Designing an antibody Fv against a GntR family protein

The target is a regulatory GntR family protein from Pseudonocardiaceae.

Target sequence: MYRQVADDIAAMVKSGELEQGSRLPAEYELMEIYAVSRPTIRSAMAELSKAGVVAVVRGRGTYVKRRS

Starting Fv, numbered sequentially along each chain: VH: EVQLVQSGAEVKKPGASVKVSCKASGYTSKYELAHWVRQAPGQGLEWIGYILVVHGKTTYRRKFQGRVTMTADTSTSTVYMELSSLRSEDTAVYYCARSDSFLPSMENYYWGQGTLVTVSS VL: DVQVTQSPSSLSASVGDRVTITCRSSQSLLYDDGINRLSWYLHKPGKAPQLLIYEASNRKSGVPDRFSGSGSGTDFTLTISSLQPEDFATYYCQQYGFLKWTFGQGTKVEIK

Predicted starting complex, target first:
């Protein structure tokens, strides 16, 4: 389940629906959108961060990493 | 830019059902949420629920659970709200509000023109 | 469920007046990302609701500078610095933090 969430977000980044530097929905919002648990969202965000797709910024949320 | 056009006004008798449509022209997100809101005469805005269009997942305000059904036809970019077992208190203008983005910010939402539903004997 | 309560329910004002409307939420609308999920709308009969302010304080593109939003957490304010003839309408706050919406009961701003 978490890999499906991660893949879906990565695809939106690749297609440009999620622009570089944009802020993702909050954790609660992602849980609602995907109908999954908090640990599942956290695993998905960790996977995306490890892959260099997003950056988690404490107190400010999760952002699509800029590529230059 | 996204434009939303809703179906025309309806007059219904108590106990009937009504199905209101909301068609988008222009780009909408794969993960758009399509919300429905109503305003009865002399009343405030009342949220009914949403459909997550790509998955067909619905979330309804408890007051409407069991009487409302939201559906989507992605081939025509149209969402629907059906309200059953109509009562006079369901007389209202019904609005759809649809996003053009995965992001939940209200700046990404567009509103339809509203559909008057009148329930009278 | 999250409730929001507006004050006042109505007010009478003249063109040029400063108008302040408050919105109080039953739960904090400030998420871990530092963003308040609170919006303000203007609504006129026969028209769709018009977004004025989102994220508590961000003015939507095209909305005049006289509209400003402030507050955080549970207490929020919409201010119209100098009321214009087109501003006589009903105003709503709306929470949207759980993708589930709640509108305040509305504040009718009437010409004095």
């Amino acid at each position: 389940m978490y890999r499906q969430v991660a893949d879906d977000i990565a695809a939106m980044v690749k297609s440009g629906e999620l622009e570089q530097g944009s802020r993702l929905p909050a954790e609660y919002e992602l849980m609602e959108i995907y109908a999954v648990s908090r640990p599942t969202i956290r695993s998905a965000m960790a996977e995306l961060s490890k892959a260099g797709v997003v950056a988690v910024v404490r107190g400010r949320g999760t952002y699509v990493k800029r590529r230059s | 830019e996204v434009q939303l056009v809703q179906s025309g006004a309806e007059v219904k008798k108590p106990g009937a059902s009504v199905k209101v449509s909301c068609k988008a022209s222009g780009y909408t997100s794969k993960y758009e949420l399509a919300h429905w809101v109503r305003q009865a005469p002399g009343q405030g805005l009342e949220w009914i629920g949403y459909i997550l269009v790509v998955h067909g997942k619905t979330t309804y305000r408890r007051k409407f659970q069991g009487r409302v059904t939201m559906t989507a036809d992605t081939s025509t970019s149209t969402v629907y709200m059906e309200l059953s077992s109509l009562r006079s208190e369901d007389t209202a203008v019904y609005y759809c509000a649809r996003s053009d983005s995965f992001l939940p910010s209200m700046e990404n939402y567009y509103w339809g023109q509203g559909t008057l539903v009148t329930v009278s004997s | 469920d999250v409730q929001v309560t507006q004050s006042p329910s109505s007010l009478s004002a003249s063109v040029g007046d400063r108008v302040t409307i408050t919105c109080r939420s039953s739960q904090s609308l400030l998420y871990d990302d530092g963003i308040n999920r609170l919006s303000w709308y203007l609504h006129k009969p026969g028209k769709a609701p018009q977004l004025l302010i989102y994220e508590a304080s961000n003015r939507k593109s095209g909305v005049p500078d006289r509209f400003s939003g402030s507050g955080s957490g549970t207490d929020f304010t919409l201010t119209i610095s100098s009321l214009q003839p087109e501003d006589f309408a009903t105003y709503y706050c709306q929470q949207y933090g759980f993708l589930k919406w709640t509108f305040g009961q509305g504040t009718k701003v009437e010409i004095k």

Every structure and binding effect described here is a computed prediction, not a measurement.

1. Heavy-chain Ser29 to Ala, Phe102 to Met and Met106 to Pro come with light-chain Gly97 to Leu. Ser29 hydrogen-bonds to target Glu17, Phe102 nestles among target Met12, Leu18, Pro25, Leu30, Ile33 and Tyr34, and the other two make no lasting contact. Would you expect these substitutions to destabilise the complex?

Result: No, it is likely stabilised, and this variant becomes the working design. Met102 keeps four of those six neighbours, Leu97 reaches target Tyr28, and heavy-chain His55 gains a hydrogen bond to the target Ile33 backbone. The Glu17 bond goes, as does a salt bridge from light-chain Asp33 to target Arg23. Covering Tyr28 may help, but no single substitution can be credited.

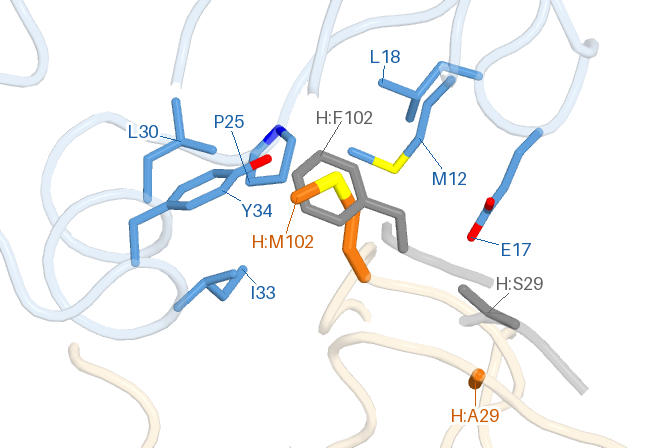
Heavy-chain Phe102 to Met and Ser29 to Ala near target Met12, Glu17, Leu18 and Ile33, with old side chains gray, new ones orange and target residues blue. Here and below, any dashes link polar atoms that lie close in one sampled model; the text goes by what most predictions agree on, which may be fewer bonds.

2. Light-chain Asp33, which grazes target Ala26 and Gly59 through Gly61, goes to Leu. Light-chain Leu99, which rests against target Glu29 and Glu32, goes to Asp. Should you prioritize this variant?

Result: No, predicted binding falls sharply. No reliable bound structure emerges, so new contacts are unknown. Placing a carboxylate beside two glutamates plausibly causes repulsion.

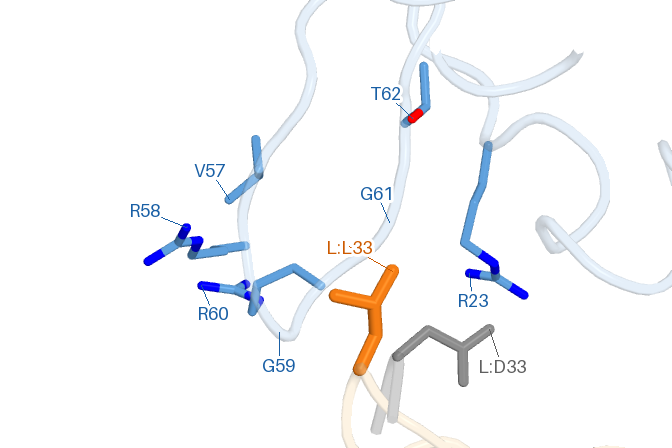
Light-chain Asp33 to Leu, laid onto the earlier design's pose near target Arg23, Gly59 and Arg60.

3. Heavy-chain His55 to Asn comes with light-chain Asp32 to Tyr. His55 hydrogen-bonds to the target Ile33 backbone, and Asp32 brushes target Gly59. Good idea or bad idea for binding?

Result: Bad idea; predicted binding drops. Asn55 holds no steady contact and Tyr32 still only brushes Gly59, so the lost bond probably goes uncompensated.

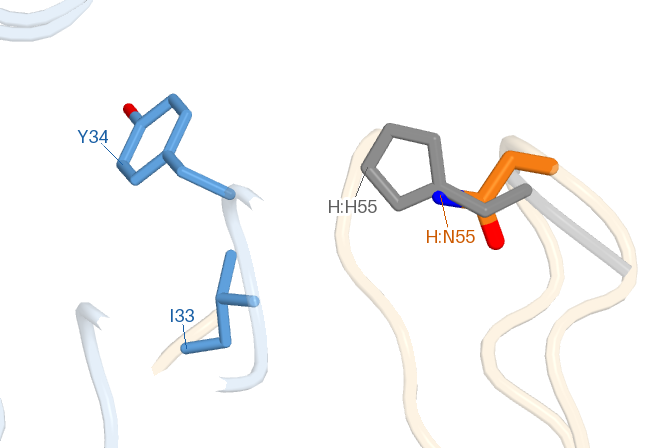
Heavy-chain His55 to Asn beside target Ile33 and Tyr34.

4. Heavy-chain Ser101 has no lasting contact with the target. Would you expect Ser101 to Pro to destabilise the complex?

Result: No, it is likely stabilised, and Pro101 joins the working design. Its ring sits against target Ile33 and may also stiffen the loop. Among other shifts, heavy-chain Met102 trades target Tyr34 for Leu30, and heavy-chain Asp100 now lies near the similarly negative target Glu17.

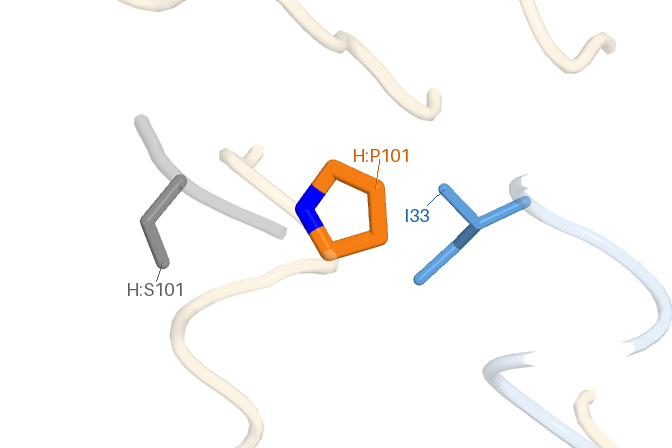
Heavy-chain Ser101 to Pro beside target Ile33, with the old binder laid onto the new pose.

5. Heavy-chain His55 to Lys is paired with light-chain Phe98 to Glu. His55 now bonds to the target Glu32 backbone and touches Ala35, while Phe98 lies against target Tyr28. Does this variant deserve priority?

Result: No, modelled binding falls. Lys55 only skims target Ile33 and Tyr34, while Glu98 still meets Tyr28. The lost hydrogen bond or the lost aromatic pairing could be responsible.

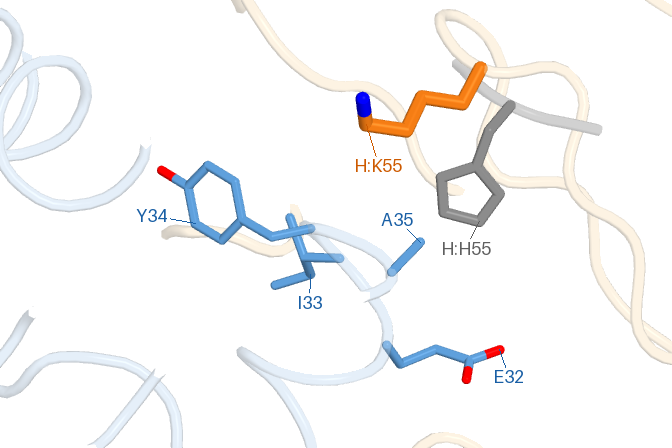
Heavy-chain His55 to Lys near target Glu32 through Ala35.

6. Heavy-chain Ser99 to Lys accompanies heavy-chain Asp100 to Asn. Ser99 has no steady target partner, and Asp100 sits close to target Glu17. Good or bad for binding?

Result: Good; predicted affinity rises, and both enter the working design. Asn100 hydrogen-bonds to Glu17, while Lys99 makes no lasting contact. Turning repulsion into a hydrogen bond is the likely reason, though neither substitution is tested alone.

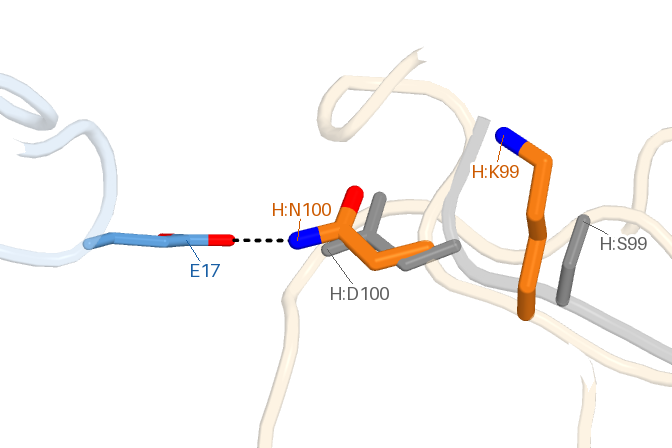
Heavy-chain Asp100 to Asn and Ser99 to Lys, with target Glu17.

7. Light-chain Asp33 now leans on target Arg60. Would you expect Asp33 to Thr to destabilise the complex?

Result: Yes, it is likely destabilised. Thr33 only grazes target Gly59 through Gly61, and light-chain Tyr31 loses target Ala26. Threonine may offer neither the charge nor the reach to engage this arginine-bearing patch.

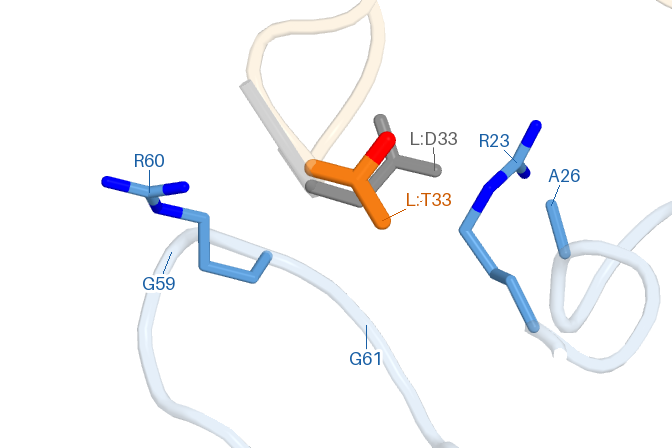
Light-chain Asp33 to Thr near target Arg23, Ala26 and Arg60.

8. Heavy-chain Lys57 to His comes with light-chain Tyr31 to Met. The lysine forms a salt bridge with target Glu32, and the tyrosine covers target Ala26 and Tyr28. Should you prioritize making this one?

Result: No, computed binding falls. His57 offers Glu32 only a hydrogen bond, Met31 keeps only Tyr28, and light-chain Leu97 loses that ring. Weaker charge pairing and thinner packing may both contribute.

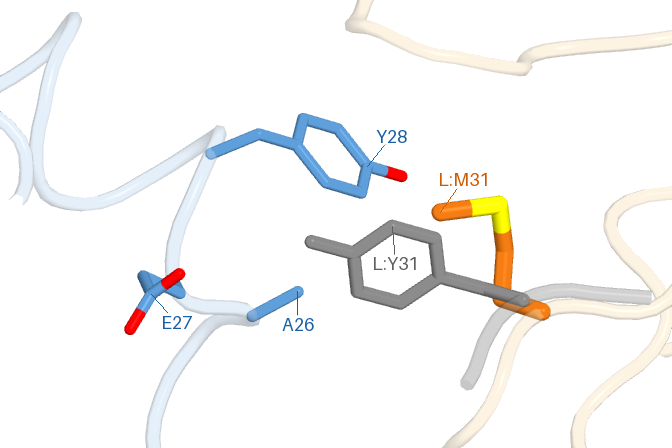
Light-chain Tyr31 to Met beside target Ala26, Glu27 and Tyr28.

9. Heavy-chain Asn100, bonded to target Glu17, goes to Ser, as does light-chain Asp32, which skims target Gly59. Good idea or bad?

Result: Bad; binding is expected to drop. Ser32 skims Gly59 as before, but Ser100 loses Glu17, probably because it is too short.

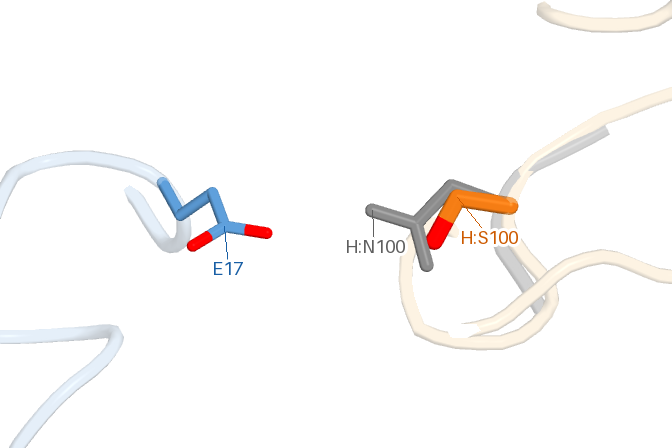
Heavy-chain Asn100 to Ser, with target Glu17.

10. Heavy-chain His55 to Gly accompanies light-chain Asp33 to Ile. His55 bonds to the target backbone at Glu32 and Ile33 and touches Ala35; Asp33 meets target Arg60. Would you expect a less stable complex?

Result: No, stability likely stays about the same, and the working design stands. Gly55 loses the histidine's contacts, but the new isoleucine spreads across target Arg23 and Gly59 through Gly61, and the light chain gains contacts with target Tyr28. Gains and losses may cancel.

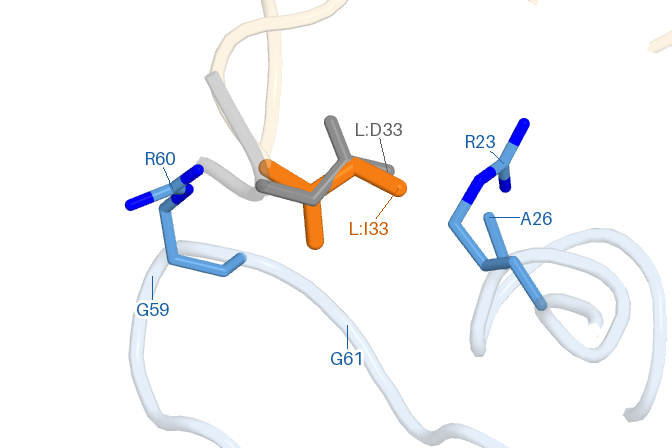
Light-chain Asp33 to Ile near target Arg23 and Gly59 through Gly61.

11. Heavy-chain Tyr50 hydrogen-bonds to target Glu32. Should you prioritize Tyr50 to His?

Result: There is no particular reason to; predicted binding is essentially unchanged, and Tyr50 stays. His50 makes no steady contact, so the bond seems dispensable, perhaps because other residues also hold Glu32.

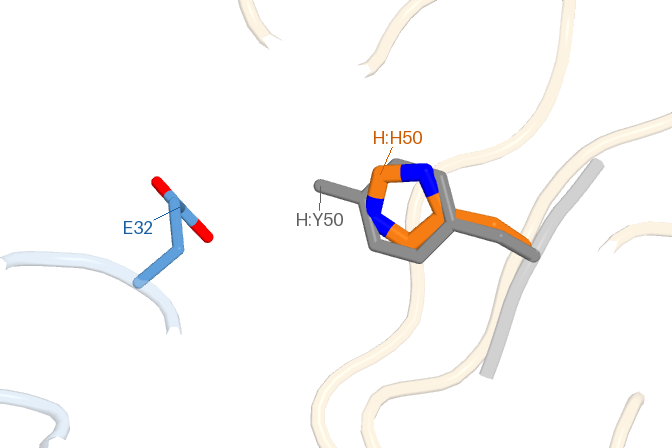
Heavy-chain Tyr50 to His, with target Glu32.

12. Heavy-chain Asn100 to Gly joins light-chain Ile35 to Leu, Tyr96 to Asp and Leu97 to Val. Asn100 bonds to target Glu17, Ile35 touches target Arg23, and Leu97 presses on target Tyr28, which Tyr96 grazes. Good or bad for binding?

Result: Bad; predicted binding drops steeply. Leu35 keeps Arg23, but the other three lose their partners. Light-chain Tyr31 and Asp33 also lose packing, and light-chain Asp32 nears the like-charged target Glu27. The damage is probably cumulative.

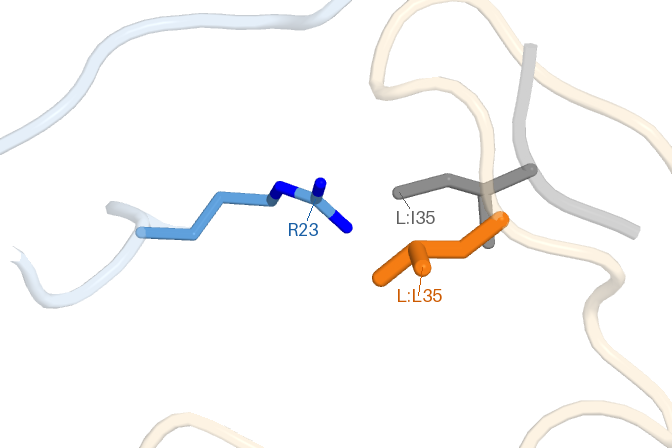
Light-chain Ile35 to Leu beside target Arg23.

13. Heavy-chain Leu52 to Ser comes with heavy-chain Pro104 to Tyr. Leu52 covers target Glu32 and Ile33, and Pro104 lies along target Arg23 through Pro25. Would you expect destabilisation?

Result: Yes, the complex is likely destabilised. Tyr104 keeps those neighbours and adds a hydrogen bond to Arg23, but Ser52 hardly reaches Glu32, and heavy-chain Tyr31 loses target Met12. Lost nonpolar cover may outweigh the contacts gained here and elsewhere.

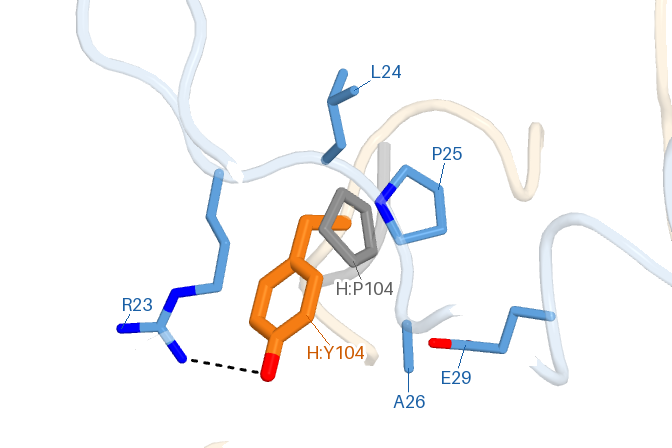
Heavy-chain Pro104 to Tyr near target Arg23, Leu24 and Pro25.

14. Light-chain Leu99 rests against target Glu29 and Glu32. Is Leu99 to Val worth prioritizing?

Result: Not especially; modelled binding is about unchanged, and Leu99 stays. Valine keeps Glu29 and exchanges Glu32 for target Tyr28, while light-chain Asp33 regains its salt bridge with target Arg23. Either nonpolar side chain apparently fits.

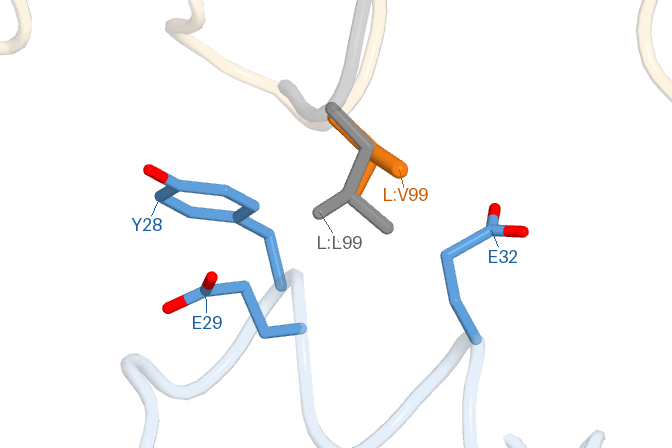
Light-chain Leu99 to Val near target Tyr28, Glu29 and Glu32.

15. Heavy-chain Leu52 to Arg replaces the leucine lying over target Glu32 and Ile33. Good idea or bad?

Result: Bad; predicted binding drops. Arg52 forms a salt bridge with Glu32 and bonds to its backbone, but leaves Ile33, and heavy-chain Lys57 loses its own bridge to Glu32. The arginine seems merely to take over an existing charge pair while sacrificing packing.

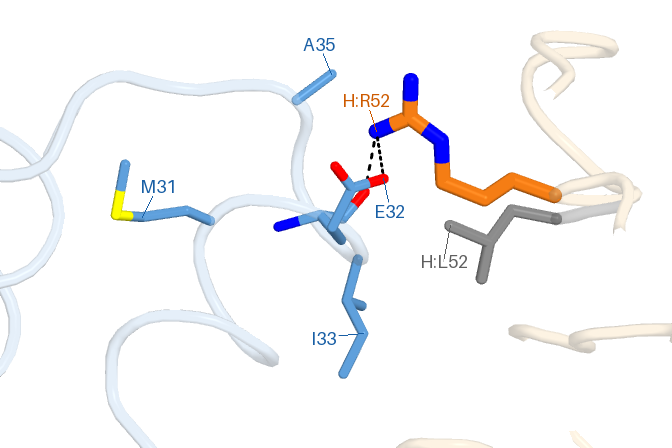
Heavy-chain Leu52 to Arg near target Glu32 and Ile33.

16. Light-chain Phe98 lies against target Tyr28. Would you expect Phe98 to Trp to destabilise the complex?

Result: No, stability likely holds steady, and Phe98 stays. Tryptophan meets the same residue, so its larger ring appears to add little.

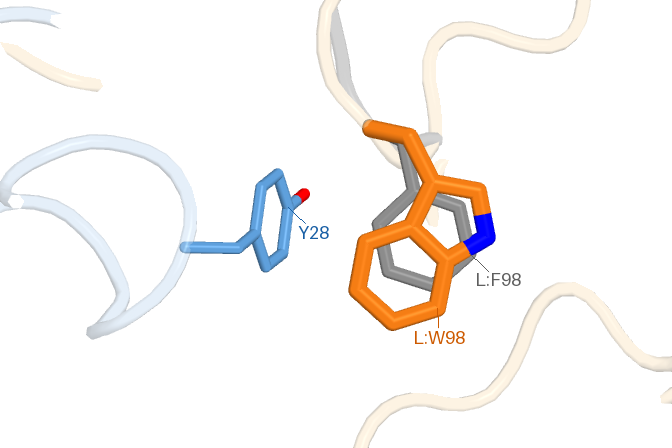
Light-chain Phe98 to Trp beside target Tyr28.

The best design is variant 6, predicted to bind far better than the start. It carries heavy-chain Ala29, Lys99, Asn100, Pro101, Met102 and Pro106, plus light-chain Leu97.

Final sequence: VH: EVQLVQSGAEVKKPGASVKVSCKASGYTAKYELAHWVRQAPGQGLEWIGYILVVHGKTTYRRKFQGRVTMTADTSTSTVYMELSSLRSEDTAVYYCARKNPMLPSPENYYWGQGTLVTVSS VL: DVQVTQSPSSLSASVGDRVTITCRSSQSLLYDDGINRLSWYLHKPGKAPQLLIYEASNRKSGVPDRFSGSGSGTDFTLTISSLQPEDFATYYCQQYLFLKWTFGQGTKVEIK

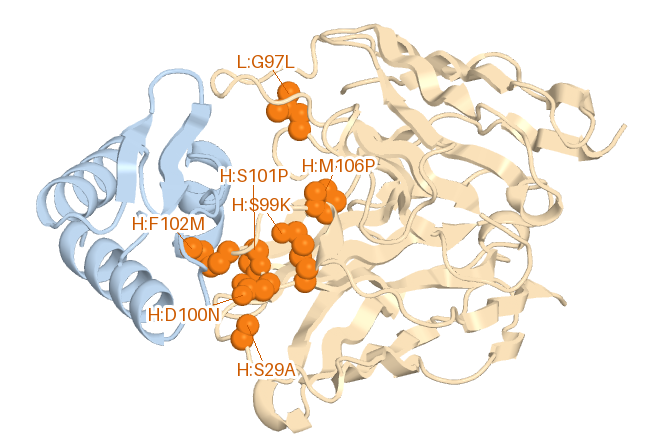
The final complex, with the target pale blue, the binder pale orange and side chains that differ from the start as orange spheres.

The predictions favor nonpolar cover over target Met12, Leu18, Leu30, Ile33 and Tyr34, supplied by heavy-chain Tyr31, Leu52, Pro101 and Met102. They also favor aromatic or sizeable aliphatic side chains around target Tyr28 at light-chain positions 31, 97 and 98, with Leu or Val at 99.

Among polar contacts, they favor heavy-chain Asn100 as a neutral partner for target Glu17, heavy-chain Lys57 opposite target Glu32, and light-chain Asp33 over Thr near target Arg60. The best model also retains salt bridges from heavy-chain Lys30 to target Asp8 and from light-chain Glu55 to target Arg23. The predictions argue against acids beside the target's glutamates, a second positive charge competing for Glu32, and giving up heavy-chain His55's backbone bonds without a gain elsewhere.